A protein surface built mostly from β-strands poses a chemical problem: a binder must cover its nonpolar groups while compensating each polar group for the water it displaces. Here that surface belongs to a T9SS type A sorting domain-containing protein from an Ignavibacteria bacterium, and the binder is a nanobody. Nothing here was made or assayed; structures and binding effects alike are predictions.

Target sequence, possibly a single domain: MYQNYPNPFNPSTTIKFQISEFRNVSLKIYDVLGKEISTLVNEKLQPGTYQVTFDGSGFPSGVYFCRLTAGNFSSVRKMVLLK

Starting nanobody: QVQLVESGGGPVEAGGSLRLSCAASGRTSSILNMAWFRQAPGKEREFLSVLFWADGETSIADSVKGRFTMSRDPAKITVYLQMNGLKPEDTAVYYCAADTSTRLVNVDNPDDYDDWGQGTQVTVSS

Predicted structure:
Amino acid sequence: MYQNYPNPFNPSTTIKFQISEFRNVSLKIYDVLGKEISTLVNEKLQPGTYQVTFDGSGFPSGVYFCRLTAGNFSSVRKMVLLK
Amino acid sequence: QVQLVESGGGPVEAGGSLRLSCAASGRTSSILNMAWFRQAPGKEREFLSVLFWADGETSIADSVKGRFTMSRDPAKITVYLQMNGLKPEDTAVYYCAADTSTRLVNVDNPDDYDDWGQGTQVTVSS
Repeated sequence: MYQNYPNPFNPSTTIKFQISEFRNVSLKIYDVLGKEISTLVNEKLQPGTYQVTFDGSGFPSGVYFCRLTAGNFSSVRKMVLLK
Repeated sequence: QVQLVESGGGPVEAGGSLRLSCAASGRTSSILNMAWFRQAPGKEREFLSVLFWADGETSIADSVKGRFTMSRDPAKITVYLQMNGLKPEDTAVYYCAADTSTRLVNVDNPDDYDDWGQGTQVTVSS
């Protein structure tokens, strides 16, 4: 999973990732307390390069984490929302 | 709606080079990425390259890596495809596409692009 861009962001940021095998993929957004605040992806995906936008307009400024899970693989990136 | 106009195609001899251009107009502030595809006679559209508009990063298909490069002029909202070492199998109609979607998209998949140019013919003679 690539670092989100822009970062810091206001109010939207783009998240890019690659999938090498057909599998279940999830991409979830968490706050600093570990509360899941959004699910951007939760489905089986074919191999390919993917892009999705997170709209932070409904959330306060602060630190957020996006976690990509694909099979046994997991990756986390820190994102900064600055309104 | 984004309007796309390709140019720069034409006949070229094997081993030659061409530079394709694609100028965007209309709701260009909505563009998230722009891509090049090609379609040879009797074949499906083939992904060649994508440029992510936010950071300017590019990705090139393995089949043309080392020969084709993609670039942009952000002031003109224009992308380019530089094609070197052209071969007869590169003969195709070359298309520019733009993605304005905030939903999950597969940037390699032509079905995920909303706006397309008319195409420009590239014919490589042996």

Numbering runs sequentially along each chain, without an antibody scheme. All mutations are in the nanobody, whose binding loops are CDR1, CDR2 and CDR3. Each mutant is built from, and compared with, the best design so far.

## Glycine at 106

What does N106G do in CDR3? It is predicted to weaken binding sharply. N106 lies against target Y50, and with glycine the nanobody has no reliable placement. Losing that side chain while loosening the backbone may unsettle the loop.

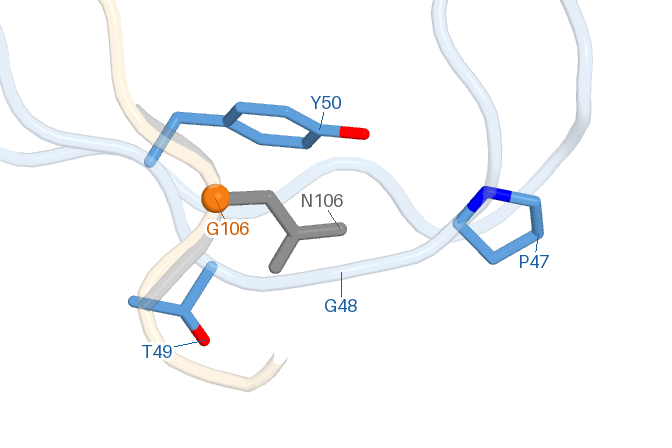
N106G near target P47, G48, T49 and Y50, with the old side chain gray, the new one orange and target residues blue. The close-ups each come from a single predicted structure, whose polar contacts are dashed; only those that persist from model to model count as bonds in the text.

## Arginine and tyrosine

How does E57R+D108Y fare? The pair is predicted to weaken binding. In CDR2, E57 grazes target K16, whereas arginine finds no lasting partner. In CDR3, Y108 trades a hydrogen bond to the backbone of target T49 for another bond to that residue and packing against G48 and T49. Repulsion between arginine and lysine could outweigh this packing, but neither mutation is tried alone.

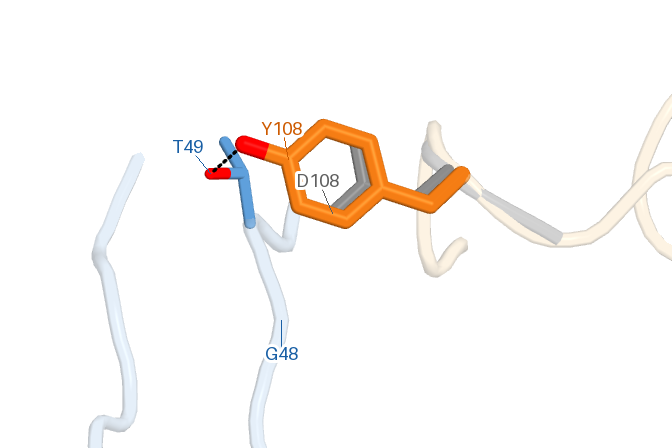
D108Y beside target G48 and T49.

## Glycine at 103

What follows from R103G in CDR3? Predicted binding is essentially unchanged. Either residue only brushes target Q51 and V52, so the arginine seems dispensable. Neighboring L104 loses contact with target V52 at no evident cost. The starting design stays.

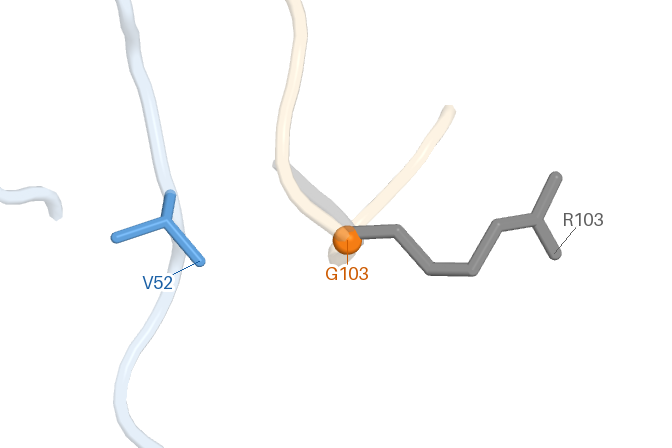
R103G near target V52.

## Valine at 54

What happens with A54V in CDR2? The mutant is predicted to weaken binding greatly. Alanine rests against target Y5, but valine leaves the complex without a convincing arrangement. Its branched side chain may be too bulky for this spot.

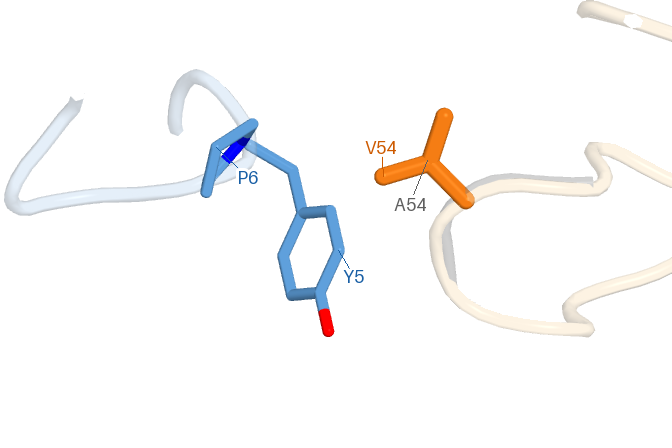
A54V beside target Y5 and P6.

## Aspartate at 109

How does N109D in CDR3 compare? It makes no appreciable difference to predicted binding. Neither side chain keeps hold of the target, so the added charge has no apparent partner there. The mutation is not retained.

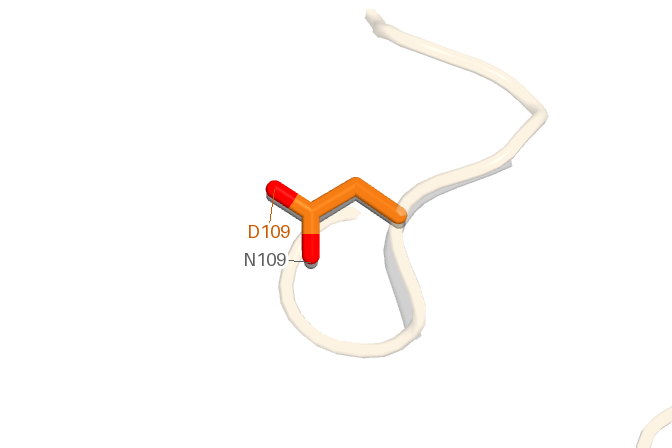
N109D, with no target residue close enough to draw.

## Tryptophan at 106

What does N106W do? It is predicted to weaken binding severely. Asparagine's contact with target Y50 gives way to an uncertain placement of the nanobody. Since glycine also fares badly, this position may need a side chain of intermediate size or some polarity.

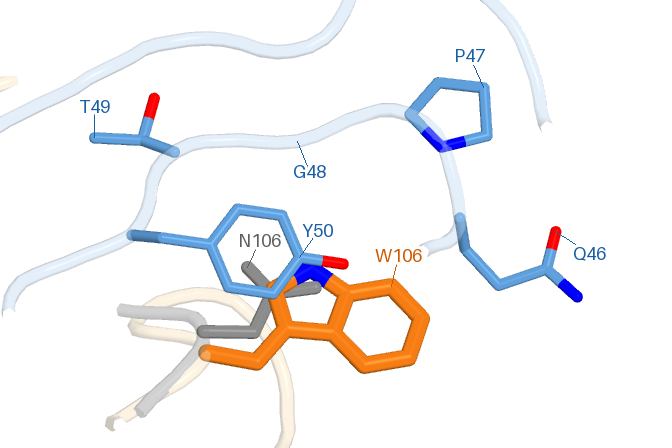
N106W near target Q46, P47, G48, T49 and Y50.

## Changes across the loops

What comes of L32K+E57D+R103G? Together they are predicted to strengthen binding, and all three are carried forward. In CDR2, D57 forms a salt bridge with target K16, which glutamate only skimmed. K32 in CDR1 remains at the fringe of target Q51 and T53, while G103 again has little contact and L104 again leaves target V52.

The shorter acid may position its charge better. That is a plausible source of the gain, especially as R103G alone is neutral, but a contribution from L32K cannot be excluded.

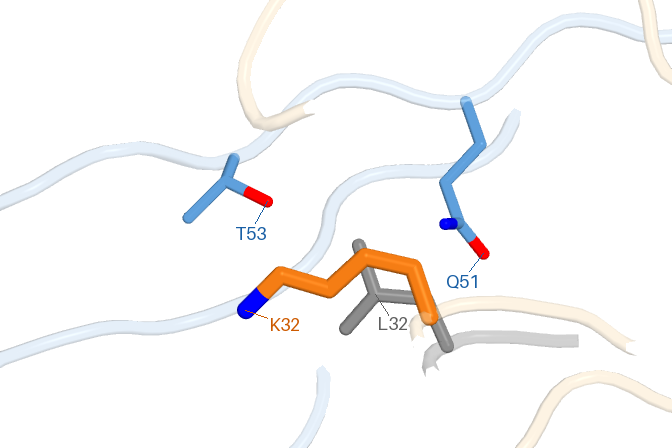
L32K near target Q51 and T53.

## Positions 33, 52 and 55

How does N33D+F52M+D55Y perform? This combination is predicted to weaken binding. D33 in CDR1 preserves a hydrogen bond to target Q51, and M52 in CDR2 still contacts target K16. Y55 lies against target Y5, T14 and K16 and hydrogen-bonds to the backbone of Q3, T14 and K16. However, aspartate's salt bridge to K16 disappears, as does the contact of nanobody A54 with Y5. The lost charge pair may matter more than the new bonds, though the three mutations cannot be separated.

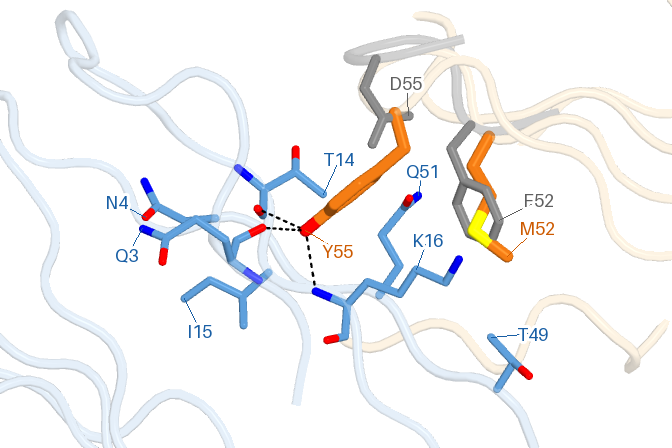
D55Y and F52M amid target Q3, T14, K16 and Q51.

## Glutamine and histidine

What is the effect of G103Q+L104H in CDR3? The mutant is predicted to weaken binding drastically, and no dependable complex emerges. L104 had nestled among target F17, V41, L45 and Y50, a hydrophobic patch poorly suited to polar histidine. Position 103 is peripheral and accepts arginine or glycine, making L104H the likelier cause, though it is not isolated.

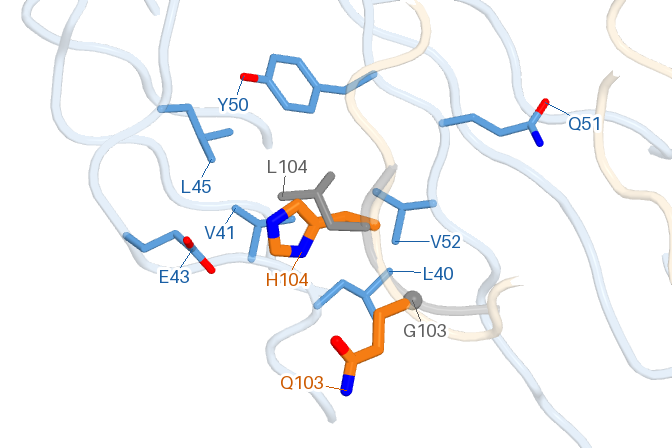
L104H and G103Q near target V41, E43, L45, Y50 and V52.

## Leucine and glycine

Where does N33L+D108G lead? It is predicted to strengthen binding and becomes the best design so far. L33 replaces a hydrogen bond to target Q51 with packing, and nanobody F52 now reaches Q51 too. D108 had by this stage only a marginal contact with target G48 and T49, and glycine has no steady one. Snug nonpolar contact around Q51 may help, as may removing an underused charge.

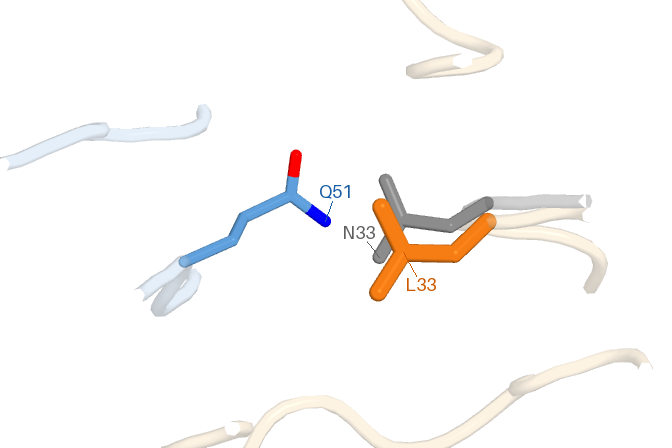
N33L beside target Q51.

## Positions 102 and 106

What does T102K+N106H bring to CDR3? Predicted binding stays about level, and neither mutation is kept. K102 preserves the packing and backbone hydrogen bond with target T53, adding a salt bridge to D55. H106 still lies against target Y50, but swaps the hydrogen bond that asparagine now makes there for one to the backbone of target P47. A medium-sized polar residue seems acceptable at 106, unless the two effects cancel.

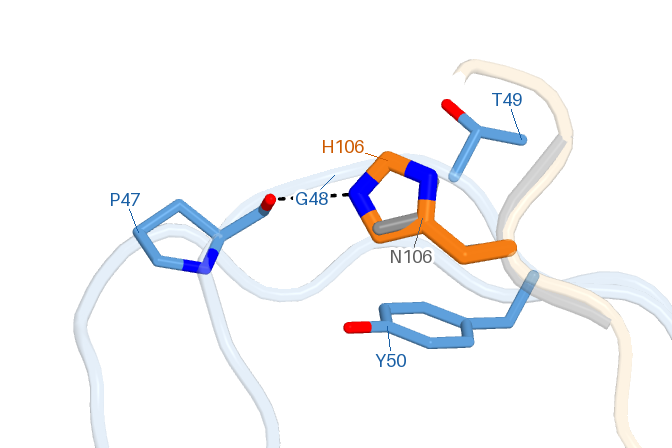
N106H near target P47, G48, T49 and Y50.

## Valine and asparagine

How does L33V+D55N turn out? These mutations are predicted to weaken binding. The shorter V33 scarcely reaches target Q51, although nanobody V105 gains contact with it. N55 stays against target Y5 but, being uncharged, loses the salt bridge to K16. Either loss could explain the result.

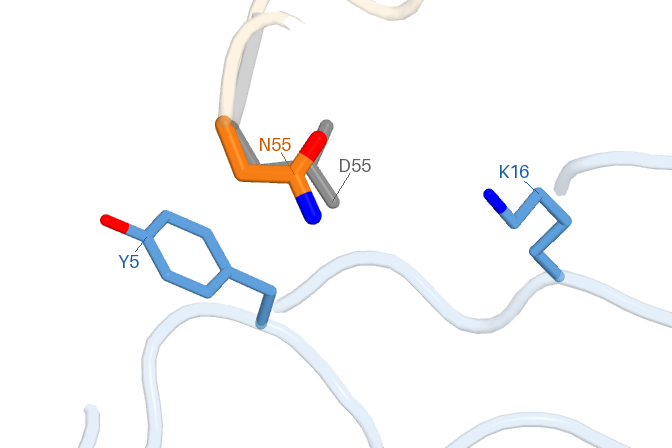
D55N beside target Y5 and K16.

## Aspartate at 107

What happens with V107D in CDR3? It is predicted to weaken binding by a wide margin. Valine pairs its backbone with target T49 and leans against that residue; with aspartate, the binding geometry becomes uncertain. Valine favors extended strands, whereas aspartate suits them poorly and is costly to shield from water, so the pairing may come apart.

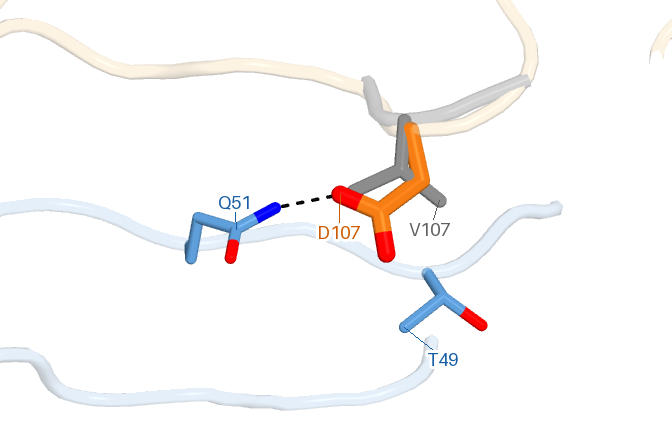
V107D near target T49 and Q51.

## Threonine at 99

What does D99T do in CDR3? It is predicted to strengthen binding, so it is carried forward. Neither residue has a sustained target contact, and nanobody A54 actually loses its contact with target Y5. The contacts do not explain the gain; an effect on loop shape is one possibility.

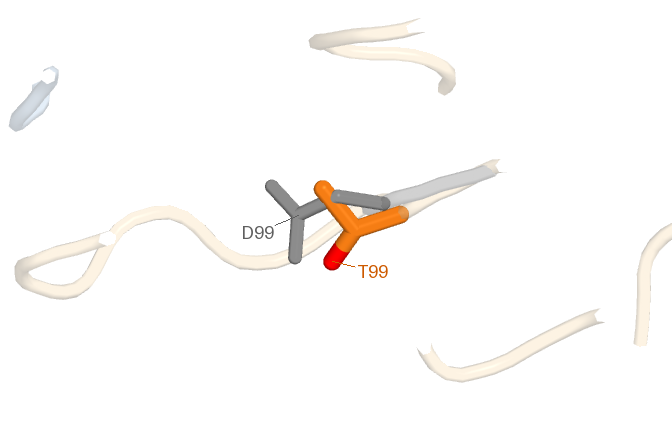
D99T, with no target residue near enough to show.

## Alanine at 102

How does T102A compare? Predicted binding hardly moves, and threonine stays. Alanine retains both the packing and the backbone hydrogen bond with target T53, while nanobody A54 returns to target Y5. Together with the lysine mutant, this suggests that position 102 works mainly through its backbone.

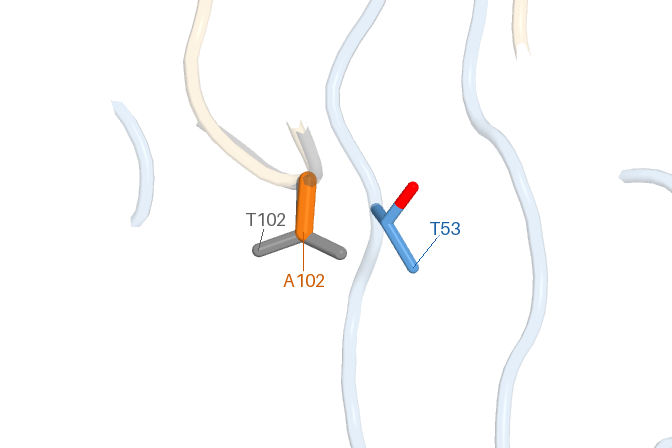
T102A beside target T53.

## Isoleucine at 55

What results from D55I? This mutation is predicted to weaken binding. Isoleucine maintains contact with target Y5 but cannot form the salt bridge to K16. This single change supports what the tyrosine and asparagine mutants suggested: the negative charge at 55 appears to matter.

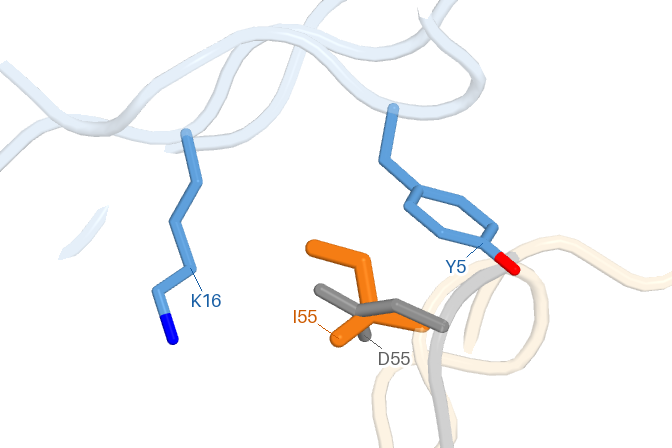
D55I beside target Y5 and K16.

## Threonine and leucine

What does F52T+D57L do in CDR2? The pair is predicted to weaken binding. T52 hydrogen-bonds to target K16 and Q51 and still lies against K16, but gives up phenylalanine's packing with Q51. L57 loses the salt bridge and only grazes K16, while nanobody A54 regains target Y5. The new contacts apparently fail to make up for the missing ring, the missing charge or both.

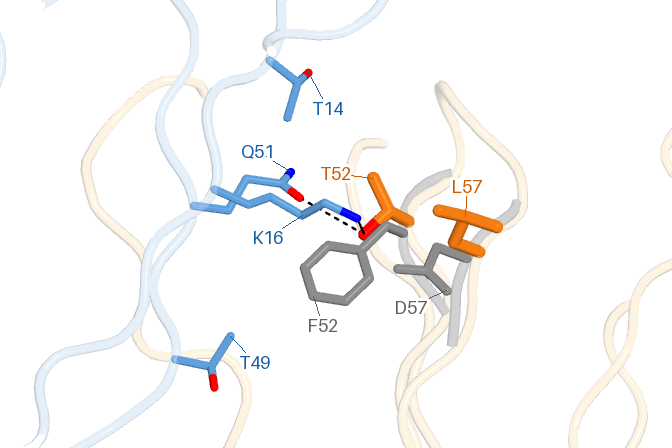
F52T and D57L near target T14, K16, T49 and Q51.

## What the target wants

The best design overall carries L32K+N33L+E57D+D99T+R103G+D108G. It is predicted to bind much more strongly than the start, with a confidently modelled interface.

Final nanobody: QVQLVESGGGPVEAGGSLRLSCAASGRTSSIKLMAWFRQAPGKEREFLSVLFWADGDTSIADSVKGRFTMSRDPAKITVYLQMNGLKPEDTAVYYCAATTSTGLVNVGNPDDYDDWGQGTQVTVSS

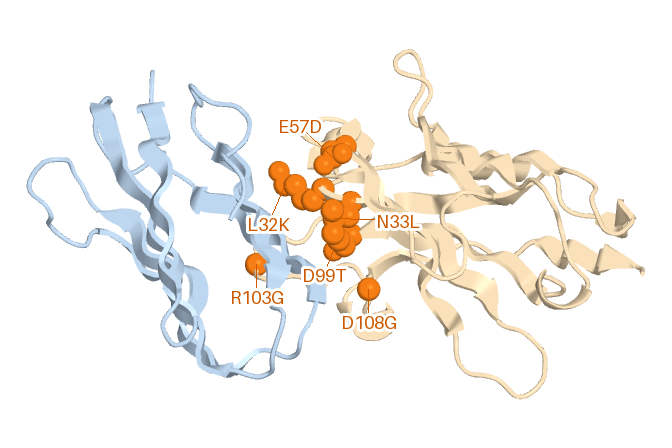
The final complex, with the target pale blue, the nanobody pale orange and side chains that differ from the start as orange spheres.

The predictions favor a CDR3 that runs along the target's strand, with backbone hydrogen bonds from nanobody positions 102, 105 and 107 to target T53, Q51 and T49. Position 102 tolerates varied side chains, while 107 prefers valine to aspartate. Hydrophobic L104 fills the patch formed by target F17, V41, L45 and Y50. Position 106 suits a medium-sized polar residue against Y50, such as asparagine or probably histidine.

Around target K16, the predictions favor aspartates at nanobody positions 55 and 57, with the firmer evidence for 55. F52 and L33 supply nonpolar contact around target Q51, although their support comes from combined mutations. Threonine is preferred to aspartate at 99, for reasons that remain unclear.

The changes to avoid, on these predictions, are glycine or tryptophan at 106, aspartate at 107, branched bulk at 54, removal of the charge at 55 and probably a polar residue at 104. Extra hydrogen bonds are no guarantee of stronger predicted binding when they come at the expense of a salt bridge.